The target was an HPt domain-containing protein from Fibrobacter, possibly a single domain of a longer chain. Its binding site lay across two helical stretches and their adjoining loops. The binder was a 121-residue nanobody. All structures and binding outcomes were computed, and none were measured.

Target sequence: MTLSEFYSSLGESLDAVLERLRMESRVAKYLGLFLNDPSFSELKAAFAANDAKTAFRAAHTLKGVAANLGLNKLSASSSELTEDLRPEAFTANSQALLEKVEADYVAAVAGIKQLN

Starting nanobody: QVQLVESGGALVQPGGSLRLSCAASGFTSSSNLYRWYRQAPGKEREWVAGILISGSVTSYEDSVKGRFTISRDDARNTVYLQMNSLKPEDTAVYYCAKPDKTPGGEYYEYWGQGTQVTVSS

Predicted complex (target, then binder):
Amino acid sequence: MTLSEFYSSLGESLDAVLERLRMESRVAKYLGLFLNDPSFSELKAAFAANDAKTAFRAAHTLKGVAANLGLNKLSASSSELTEDLRPEAFTANSQALLEKVEADYVAAVAGIKQLN
Amino acid sequence: QVQLVESGGALVQPGGSLRLSCAASGFTSSSNLYRWYRQAPGKEREWVAGILISGSVTSYEDSVKGRFTISRDDARNTVYLQMNSLKPEDTAVYYCAKPDKTPGGEYYEYWGQGTQVTVSS
């Protein structure tokens, strides 16, 4: 799967990402590094630990990392969860918002693993 | 109506093992988060372990890492806390907790009545 096919499969645009990152080789490299980014696993662990402060920070980091990579769906769901957690307290909506982030994260990671 | 029932608390010797159970009923399936807390005499209630069942994520307070294991039986809506290498410092009432929405739509962490664990010294 090419970079263009990857972004299209997620409903995103490679051209928009290249405006920021300039080179396809840099995009591919950073997508590969994203597989090792700990933000999503830290976010889930913080929910299990009842640690809304850490959950907020992890969601905020994931939002930023996803935005830089042109993963705008994941960045948007992460942003929605970030705003829910900004008071550093869980709400009635927090778990449903985490599930949206997880779905977007899983789709992105599955696509990255199929890059040539 | 929602209910959490803890069981398995007992008197054990230092170095012993216990398995606590938490049976849940009446909760919506959208809430897949369980936590264990404990309260020792004269101390504040403290978080011990949690499990996010979607994705099988577990988390532990530092003093119990490597000794306690949280797990779940989906078929029985039951969460377990396996406690090994028990110490007198683990003596407490153990509470199971589960967040969900109230009928009014507010966030609330529901609690059981607790089960007493005593590690004799």

Residues were numbered sequentially along each chain, not by an antibody scheme. Initially, CDR1 and the framework met target Phe47 to Asn50, with CDR1 also reaching Gln95. CDR2 faced target Lys44, Ala45 and Glu102, and CDR3 covered the loop from Phe90 to Ala92. Each mutant was compared with the parent, the best design up to that point, and only edits that improved on it were carried forward.

The first mutant combined p.Ser30Arg in CDR1 with p.Ser54Leu in CDR2. Ser30 had grazed target Glu99, and Ser54 had hydrogen-bonded to target Glu102. Relative to the parent, the pair was predicted to bind worse. No reliable pose emerged, and although leucine cannot make serine's side-chain hydrogen bond, neither edit could be singled out.

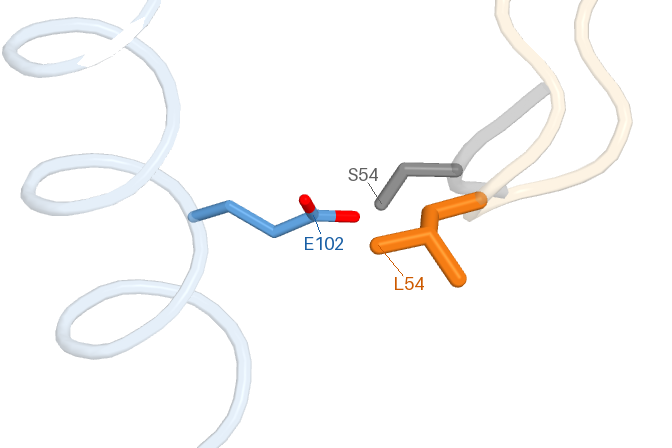
Binder edit p.Ser54Leu beside target Glu102, with the old side chain gray, the new one orange and target residues blue. Here and below, any dashes link polar atoms that lie close in one sampled model; the text counts only contacts that most of the models share.

The CDR3 edits p.Lys101Tyr and p.Glu109Asn replaced a lysine resting against target Ala92 and a glutamate at the fringe of target Asn50. In the prediction, they appeared highly detrimental to binding. The binder could not be placed with confidence, so the added ring and the two lost charges all remained possible causes.

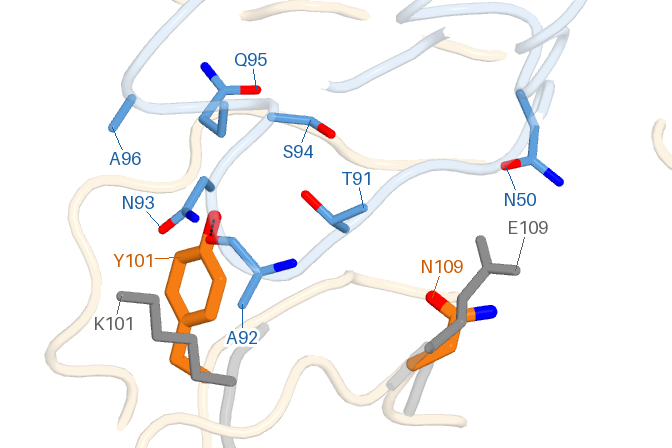
Edits p.Lys101Tyr and p.Glu109Asn near target Asn50 and Thr91 to Ala96.

In CDR1, p.Leu33Lys changed a leucine that lay against target Phe47, Ala48 and Gln95. The computed effect was strongly unfavorable for binding. The new contacts were uncertain, but burying a charge against this largely nonpolar patch was probably costly.

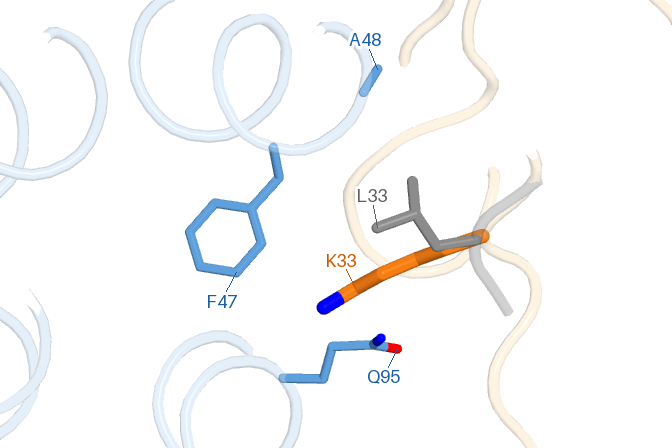
Edit p.Leu33Lys overlaid on the parent's pose, with target Phe47, Ala48 and Gln95.

The CDR1 edit p.Arg35Leu removed an arginine that hydrogen-bonded to target Asn50 and the backbone of Phe47 and Ala48. According to the structural model, it greatly decreased binding. No dependable complex was obtained, plausibly because a leucine side chain has no donors to offer backbone carbonyls at a helix end.

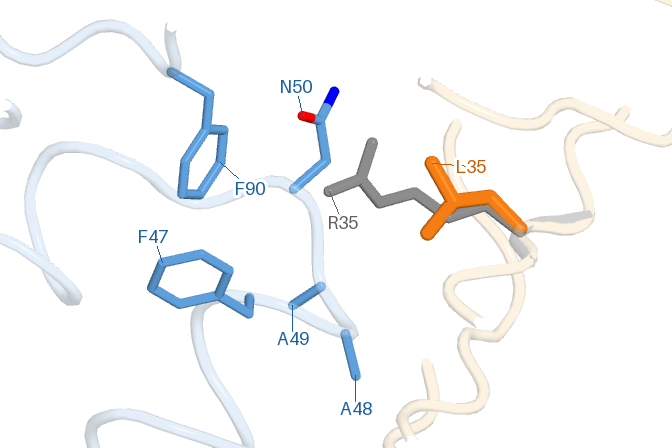
Edit p.Arg35Leu overlaid on the parent's pose, with target Phe47 to Asn50 and Phe90.

In CDR2, p.Ile51Gln altered a residue in marginal contact with target Ala48. The change was predicted to destabilize binding. Glutamine kept the same faint contact, so the interface did not explain the result.

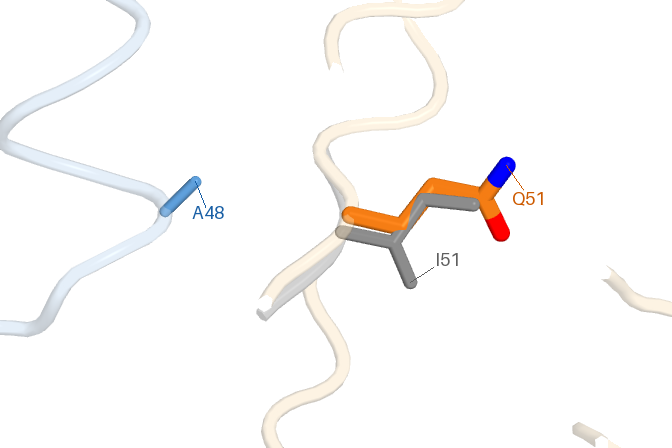
Edit p.Ile51Gln beside target Ala48.

The CDR3 edit p.Glu106Gly removed a side chain from a position that only brushed target Ala92. It was modelled as a loss for binding. Glycine stayed near Ala92, but binder Lys101 lost its packing there, as did binder Leu33 against target Gln95. A more flexible loop may have seated the binder less well.

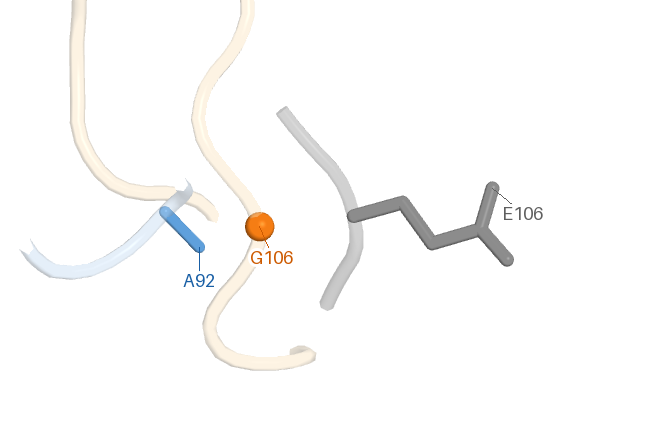
Edit p.Glu106Gly beside target Ala92.

Also in CDR3, p.Tyr107Ile replaced the ring covering target Phe90, Thr91 and Ala92. This mutant was expected to bind far worse than the parent. Its pose was unresolved; isoleucine, which branches close to the backbone, may have fitted the loop poorly.

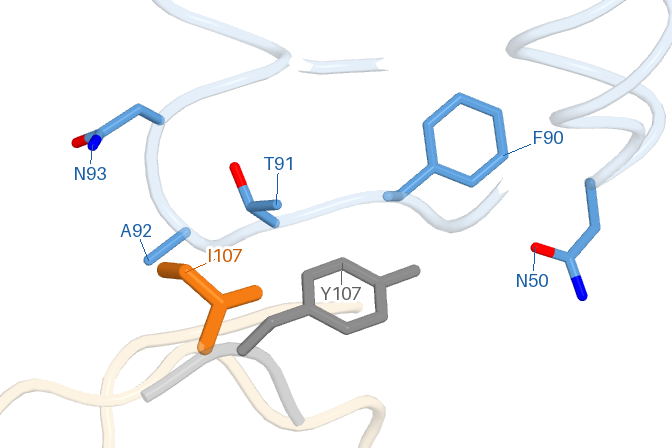
Edit p.Tyr107Ile overlaid on the parent's pose, with target Asn50 and Phe90 to Asn93.

The CDR2 edit p.Gly50Glu added a side chain where glycine lightly touched target Ala48. It appeared severely detrimental to predicted binding. No trustworthy pose was found, and there may have been too little room for a large, charged group.

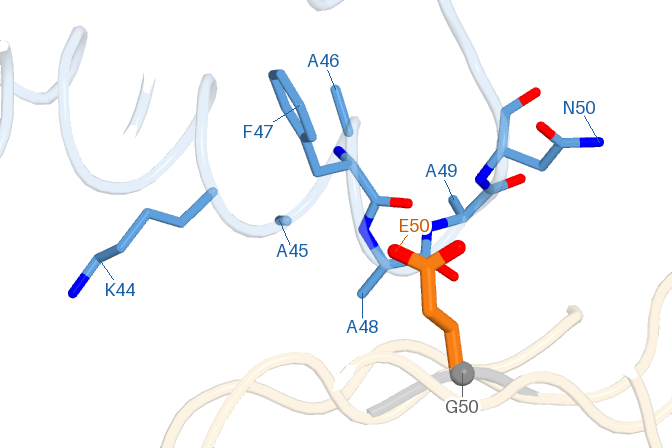
Edit p.Gly50Glu overlaid on the parent's pose, with target Lys44 to Asn50.

Another mutant paired p.Gly50Ile, at the same glycine near target Ala48, with p.Leu52Trp, at a CDR2 leucine lying against target Lys44. The computed effect was unfavorable for binding. The arrangement was uncertain, and either larger side chain could have crowded the helix.

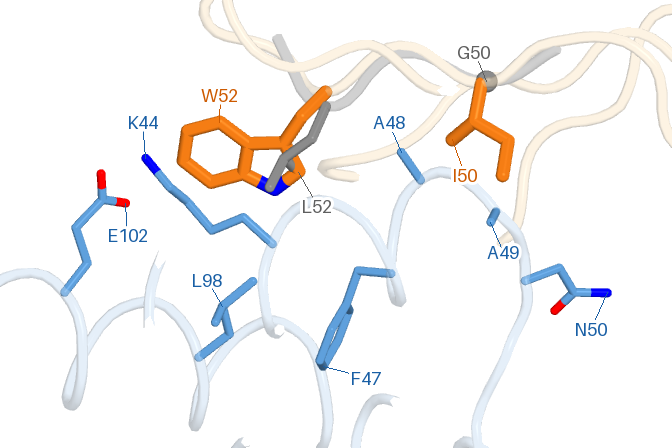
Edits p.Gly50Ile and p.Leu52Trp overlaid on the parent's pose, with target residues including Lys44, Ala48 and Leu98.

The edits p.Gly50Leu and p.Tyr107His changed both the glycine near target Ala48 and the tyrosine over target Phe90 to Ala92. In the model, they sharply decreased binding. Contacts could not be assigned reliably, and bulk at the first position, poorer packing at the second, or both may have been responsible.

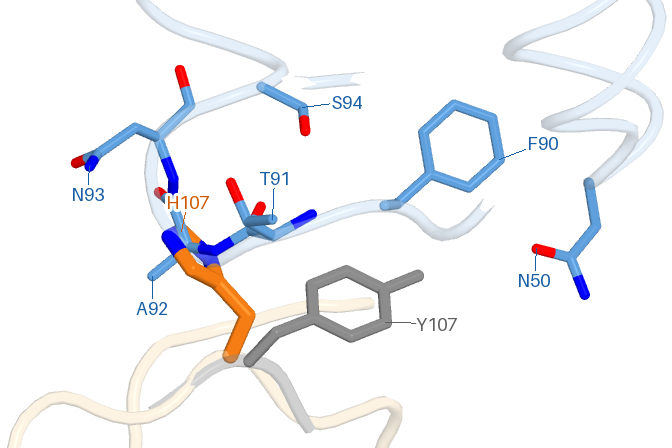
Edit p.Tyr107His overlaid on the parent's pose, with target Asn50 and Phe90 to Ser94.

The single edit p.Tyr107Leu again replaced the tyrosine over target Phe90, Thr91 and Ala92. It was predicted to stabilize binding, and this mutant became the parent. Leucine kept those contacts, while binder Asn32 gained a backbone hydrogen bond with target Gln95 and binder Leu33 lost its packing against target Ala48. The contrast with isoleucine suggested that shape mattered beyond hydrophobicity alone.

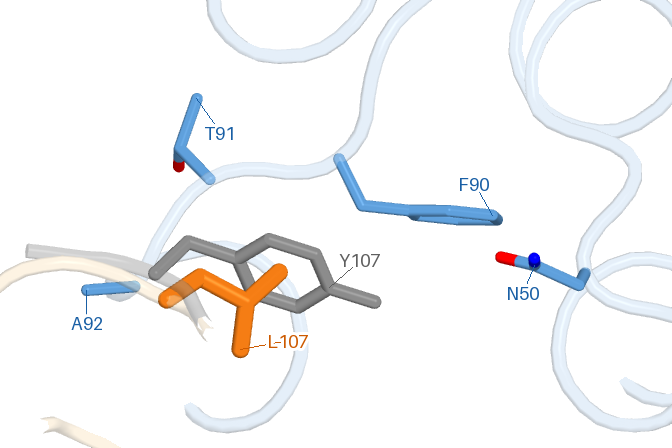
Edit p.Tyr107Leu with target Asn50, Phe90, Thr91 and Ala92.

Next, p.Asn32Ser was combined with p.Lys101Trp. Asn32 in CDR1 had hydrogen-bonded to target Gln95 and Glu99, and Lys101 had leaned on target Ala92. The pair was modelled as a large loss for binding. Without a credible pose, the shorter polar side chain and the bulky indole could not be separated as causes.

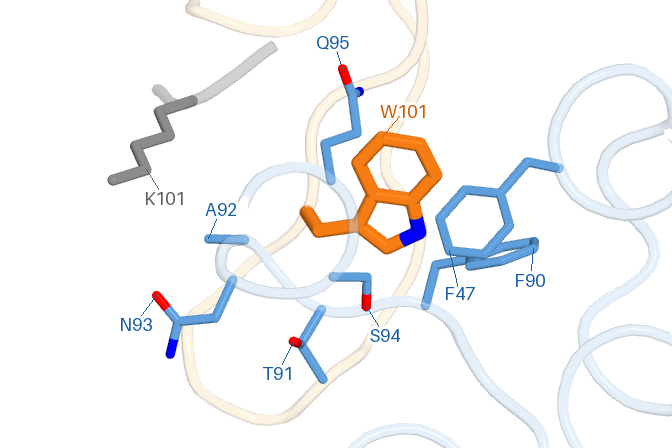
Edit p.Lys101Trp overlaid on the parent's pose, with target Phe47 and Phe90 to Gln95.

The CDR2 edit p.Leu52Phe replaced the leucine against target Lys44. The mutant was predicted to bind better than the parent, and the edit was carried forward. Phenylalanine touched both Lys44 and Leu98, probably helping by bridging the two target helices. Binder Leu33 regained target Ala48, and binder Ser54 added a backbone hydrogen bond with target Lys44.

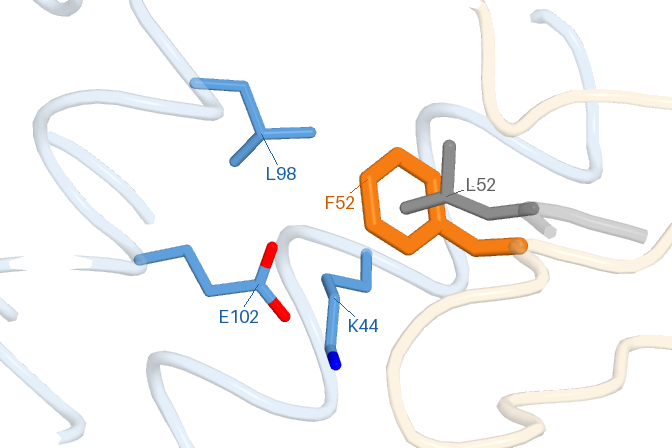
Edit p.Leu52Phe with target Lys44, Leu98 and Glu102.

Nearby, p.Gly55Asp placed an acid where glycine had skimmed target Lys44. It appeared essentially inconsequential for predicted binding, and the parent was retained. Aspartate formed a salt bridge with Lys44 but sat close to the like-charged target Glu102. Binder Phe52 gained packing against target Phe47, and binder Glu109 a hydrogen bond to target Asn50. However, binder Ser54 lost its hydrogen bonds to the target, and binder Val57 its packing against target Ala45. Gains and costs may have cancelled.

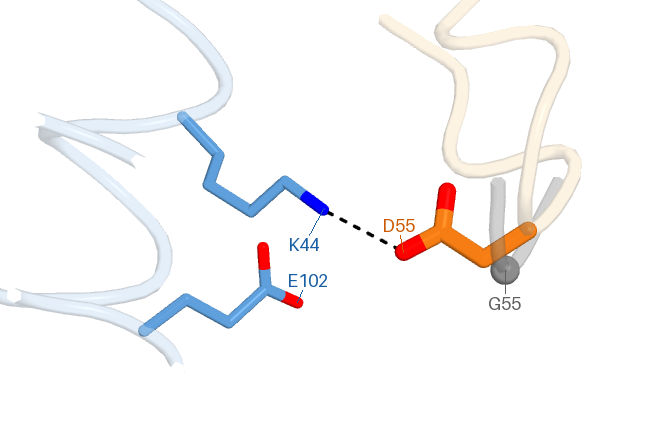
Edit p.Gly55Asp with target Lys44 and Glu102, the parent overlaid on the mutant's pose.

The CDR2 edits p.Gly55Phe and p.Val57Met changed that glycine near target Lys44 and a valine resting on target Lys44 and Ala45. Their computed effect was unfavorable for binding. Phe55 reached target Lys44, Leu98, Glu99 and Glu102, and Met57 kept valine's partners. Binder Phe52 traded target Lys44 for Phe47 and Gln95, while binder Leu33 and Arg35 lost some packing. The added contacts may have come at the expense of better ones.

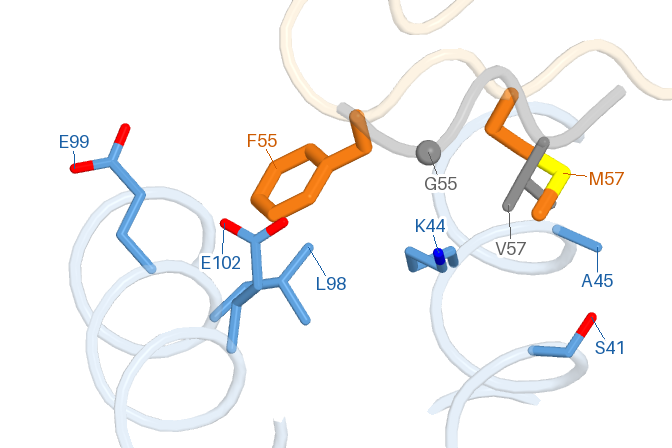
Edits p.Gly55Phe and p.Val57Met with target Ser41, Lys44, Ala45, Leu98, Glu99 and Glu102.

The edit p.Arg35Leu was then paired with p.Ser54Trp. Arg35 had hydrogen-bonded with target Phe47, Ala48 and Asn50, and Ser54 with target Lys44 and Glu102. According to the model, binding decreased greatly. No reliable pose resulted, and the arginine's removal, already damaging alone in an earlier parent, was probably sufficient cause.

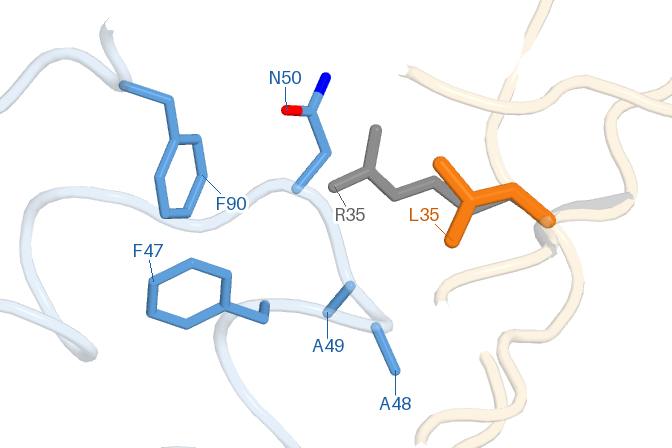
Edit p.Arg35Leu overlaid on the parent's pose, near target Phe47 to Asn50 and Phe90.

In CDR3, p.Leu107His replaced the leucine spanning target Phe90 to Ala92. The change was predicted to be strongly destabilizing for binding. Histidine retained Thr91 and Ala92 but lost Phe90, suggesting that nonpolar contact with that ring was important.

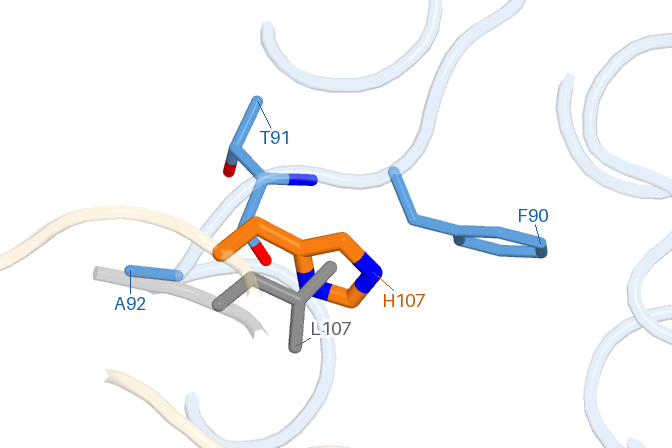
Edit p.Leu107His with target Phe90, Thr91 and Ala92.

The edit p.Phe52Met exchanged the ring between target Lys44 and Leu98 for a flexible chain. It was modelled as a loss for binding. Methionine kept both partners and added target Phe47, so the contacts alone did not explain the outcome. A rigid ring may have filled the space better.

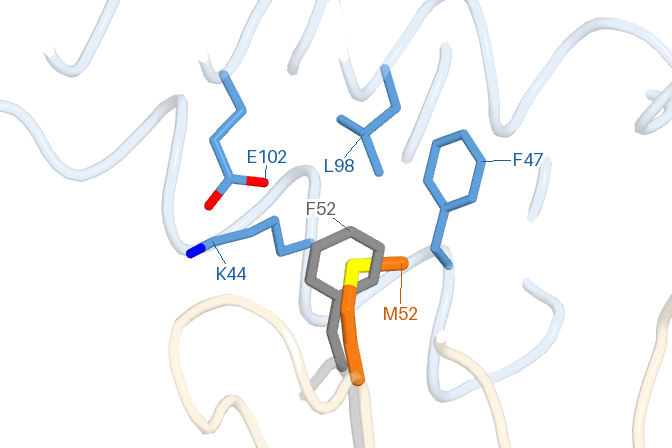
Edit p.Phe52Met with target Lys44, Phe47, Leu98 and Glu102.

The edits p.Gly55Asp and p.Val57Trp replaced the glycine near target Lys44 and the valine on target Lys44 and Ala45. Relative to the parent, the pair was predicted to bind better, and both were kept. Trp57 extended the packing to target Ser41, while Asp55 again paired with target Lys44 near Glu102. Binder Ser54 lost its hydrogen bonds to the target, and binder Leu33 its packing against target Ala48. Because p.Gly55Asp alone had been neutral, the gain probably came from the broad indole, alone or in concert with the aspartate.

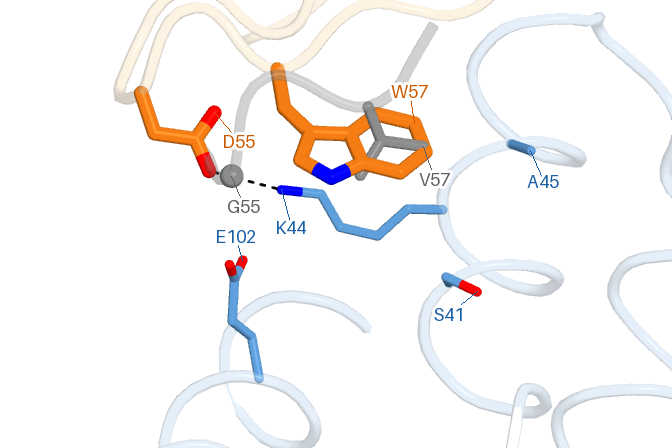
Edits p.Gly55Asp and p.Val57Trp with target Ser41, Lys44, Ala45 and Glu102.

This mutant was the best design overall, carrying p.Leu52Phe, p.Gly55Asp, p.Val57Trp and p.Tyr107Leu. It was predicted to bind far better than the starting nanobody, with a confidently modelled interface.

Final nanobody: QVQLVESGGALVQPGGSLRLSCAASGFTSSSNLYRWYRQAPGKEREWVAGIFISDSWTSYEDSVKGRFTISRDDARNTVYLQMNSLKPEDTAVYYCAKPDKTPGGELYEYWGQGTQVTVSS

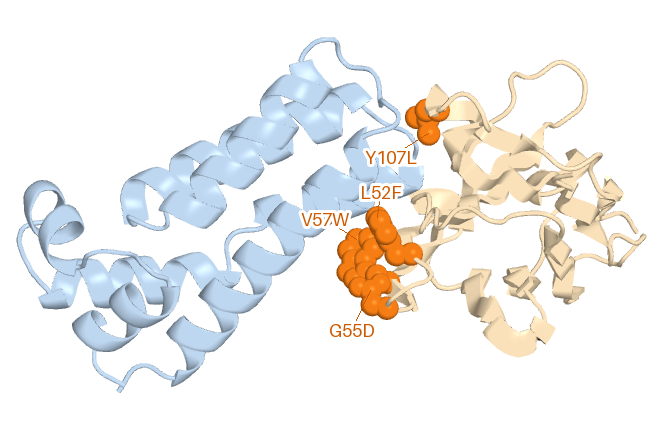
The final complex, with the target pale blue, the binder pale orange and side chains differing from the start as orange spheres.

Overall, the predictions favored well-fitted nonpolar side chains around a polar anchor. That anchor was binder Arg35, which hydrogen-bonded to target Asn50 and the backbone of Phe47 and Ala48, supported by framework Tyr37 and Trp47. Around it, the preferred binder residues were Leu33 against target Phe47 and Gln95, Phe52 between target Lys44 and Leu98, Trp57 over target Ser41, Lys44 and Ala45, and Leu107 on the target's Phe90 loop. Aspartate was tolerated at binder position 55, though its salt bridge brought no net gain alone.

On the binder, the predictions disfavored leucine at position 35, lysine at 33, isoleucine or histidine at 107, and methionine in place of Phe52. They also favored keeping Gly50, Ile51 and Glu106, despite their slight contact with the target. Aromatic residues at 55 or 101, tryptophan at 52 and bulky residues at 54 fared poorly too, but were tested only alongside other edits, so the case against them was weaker.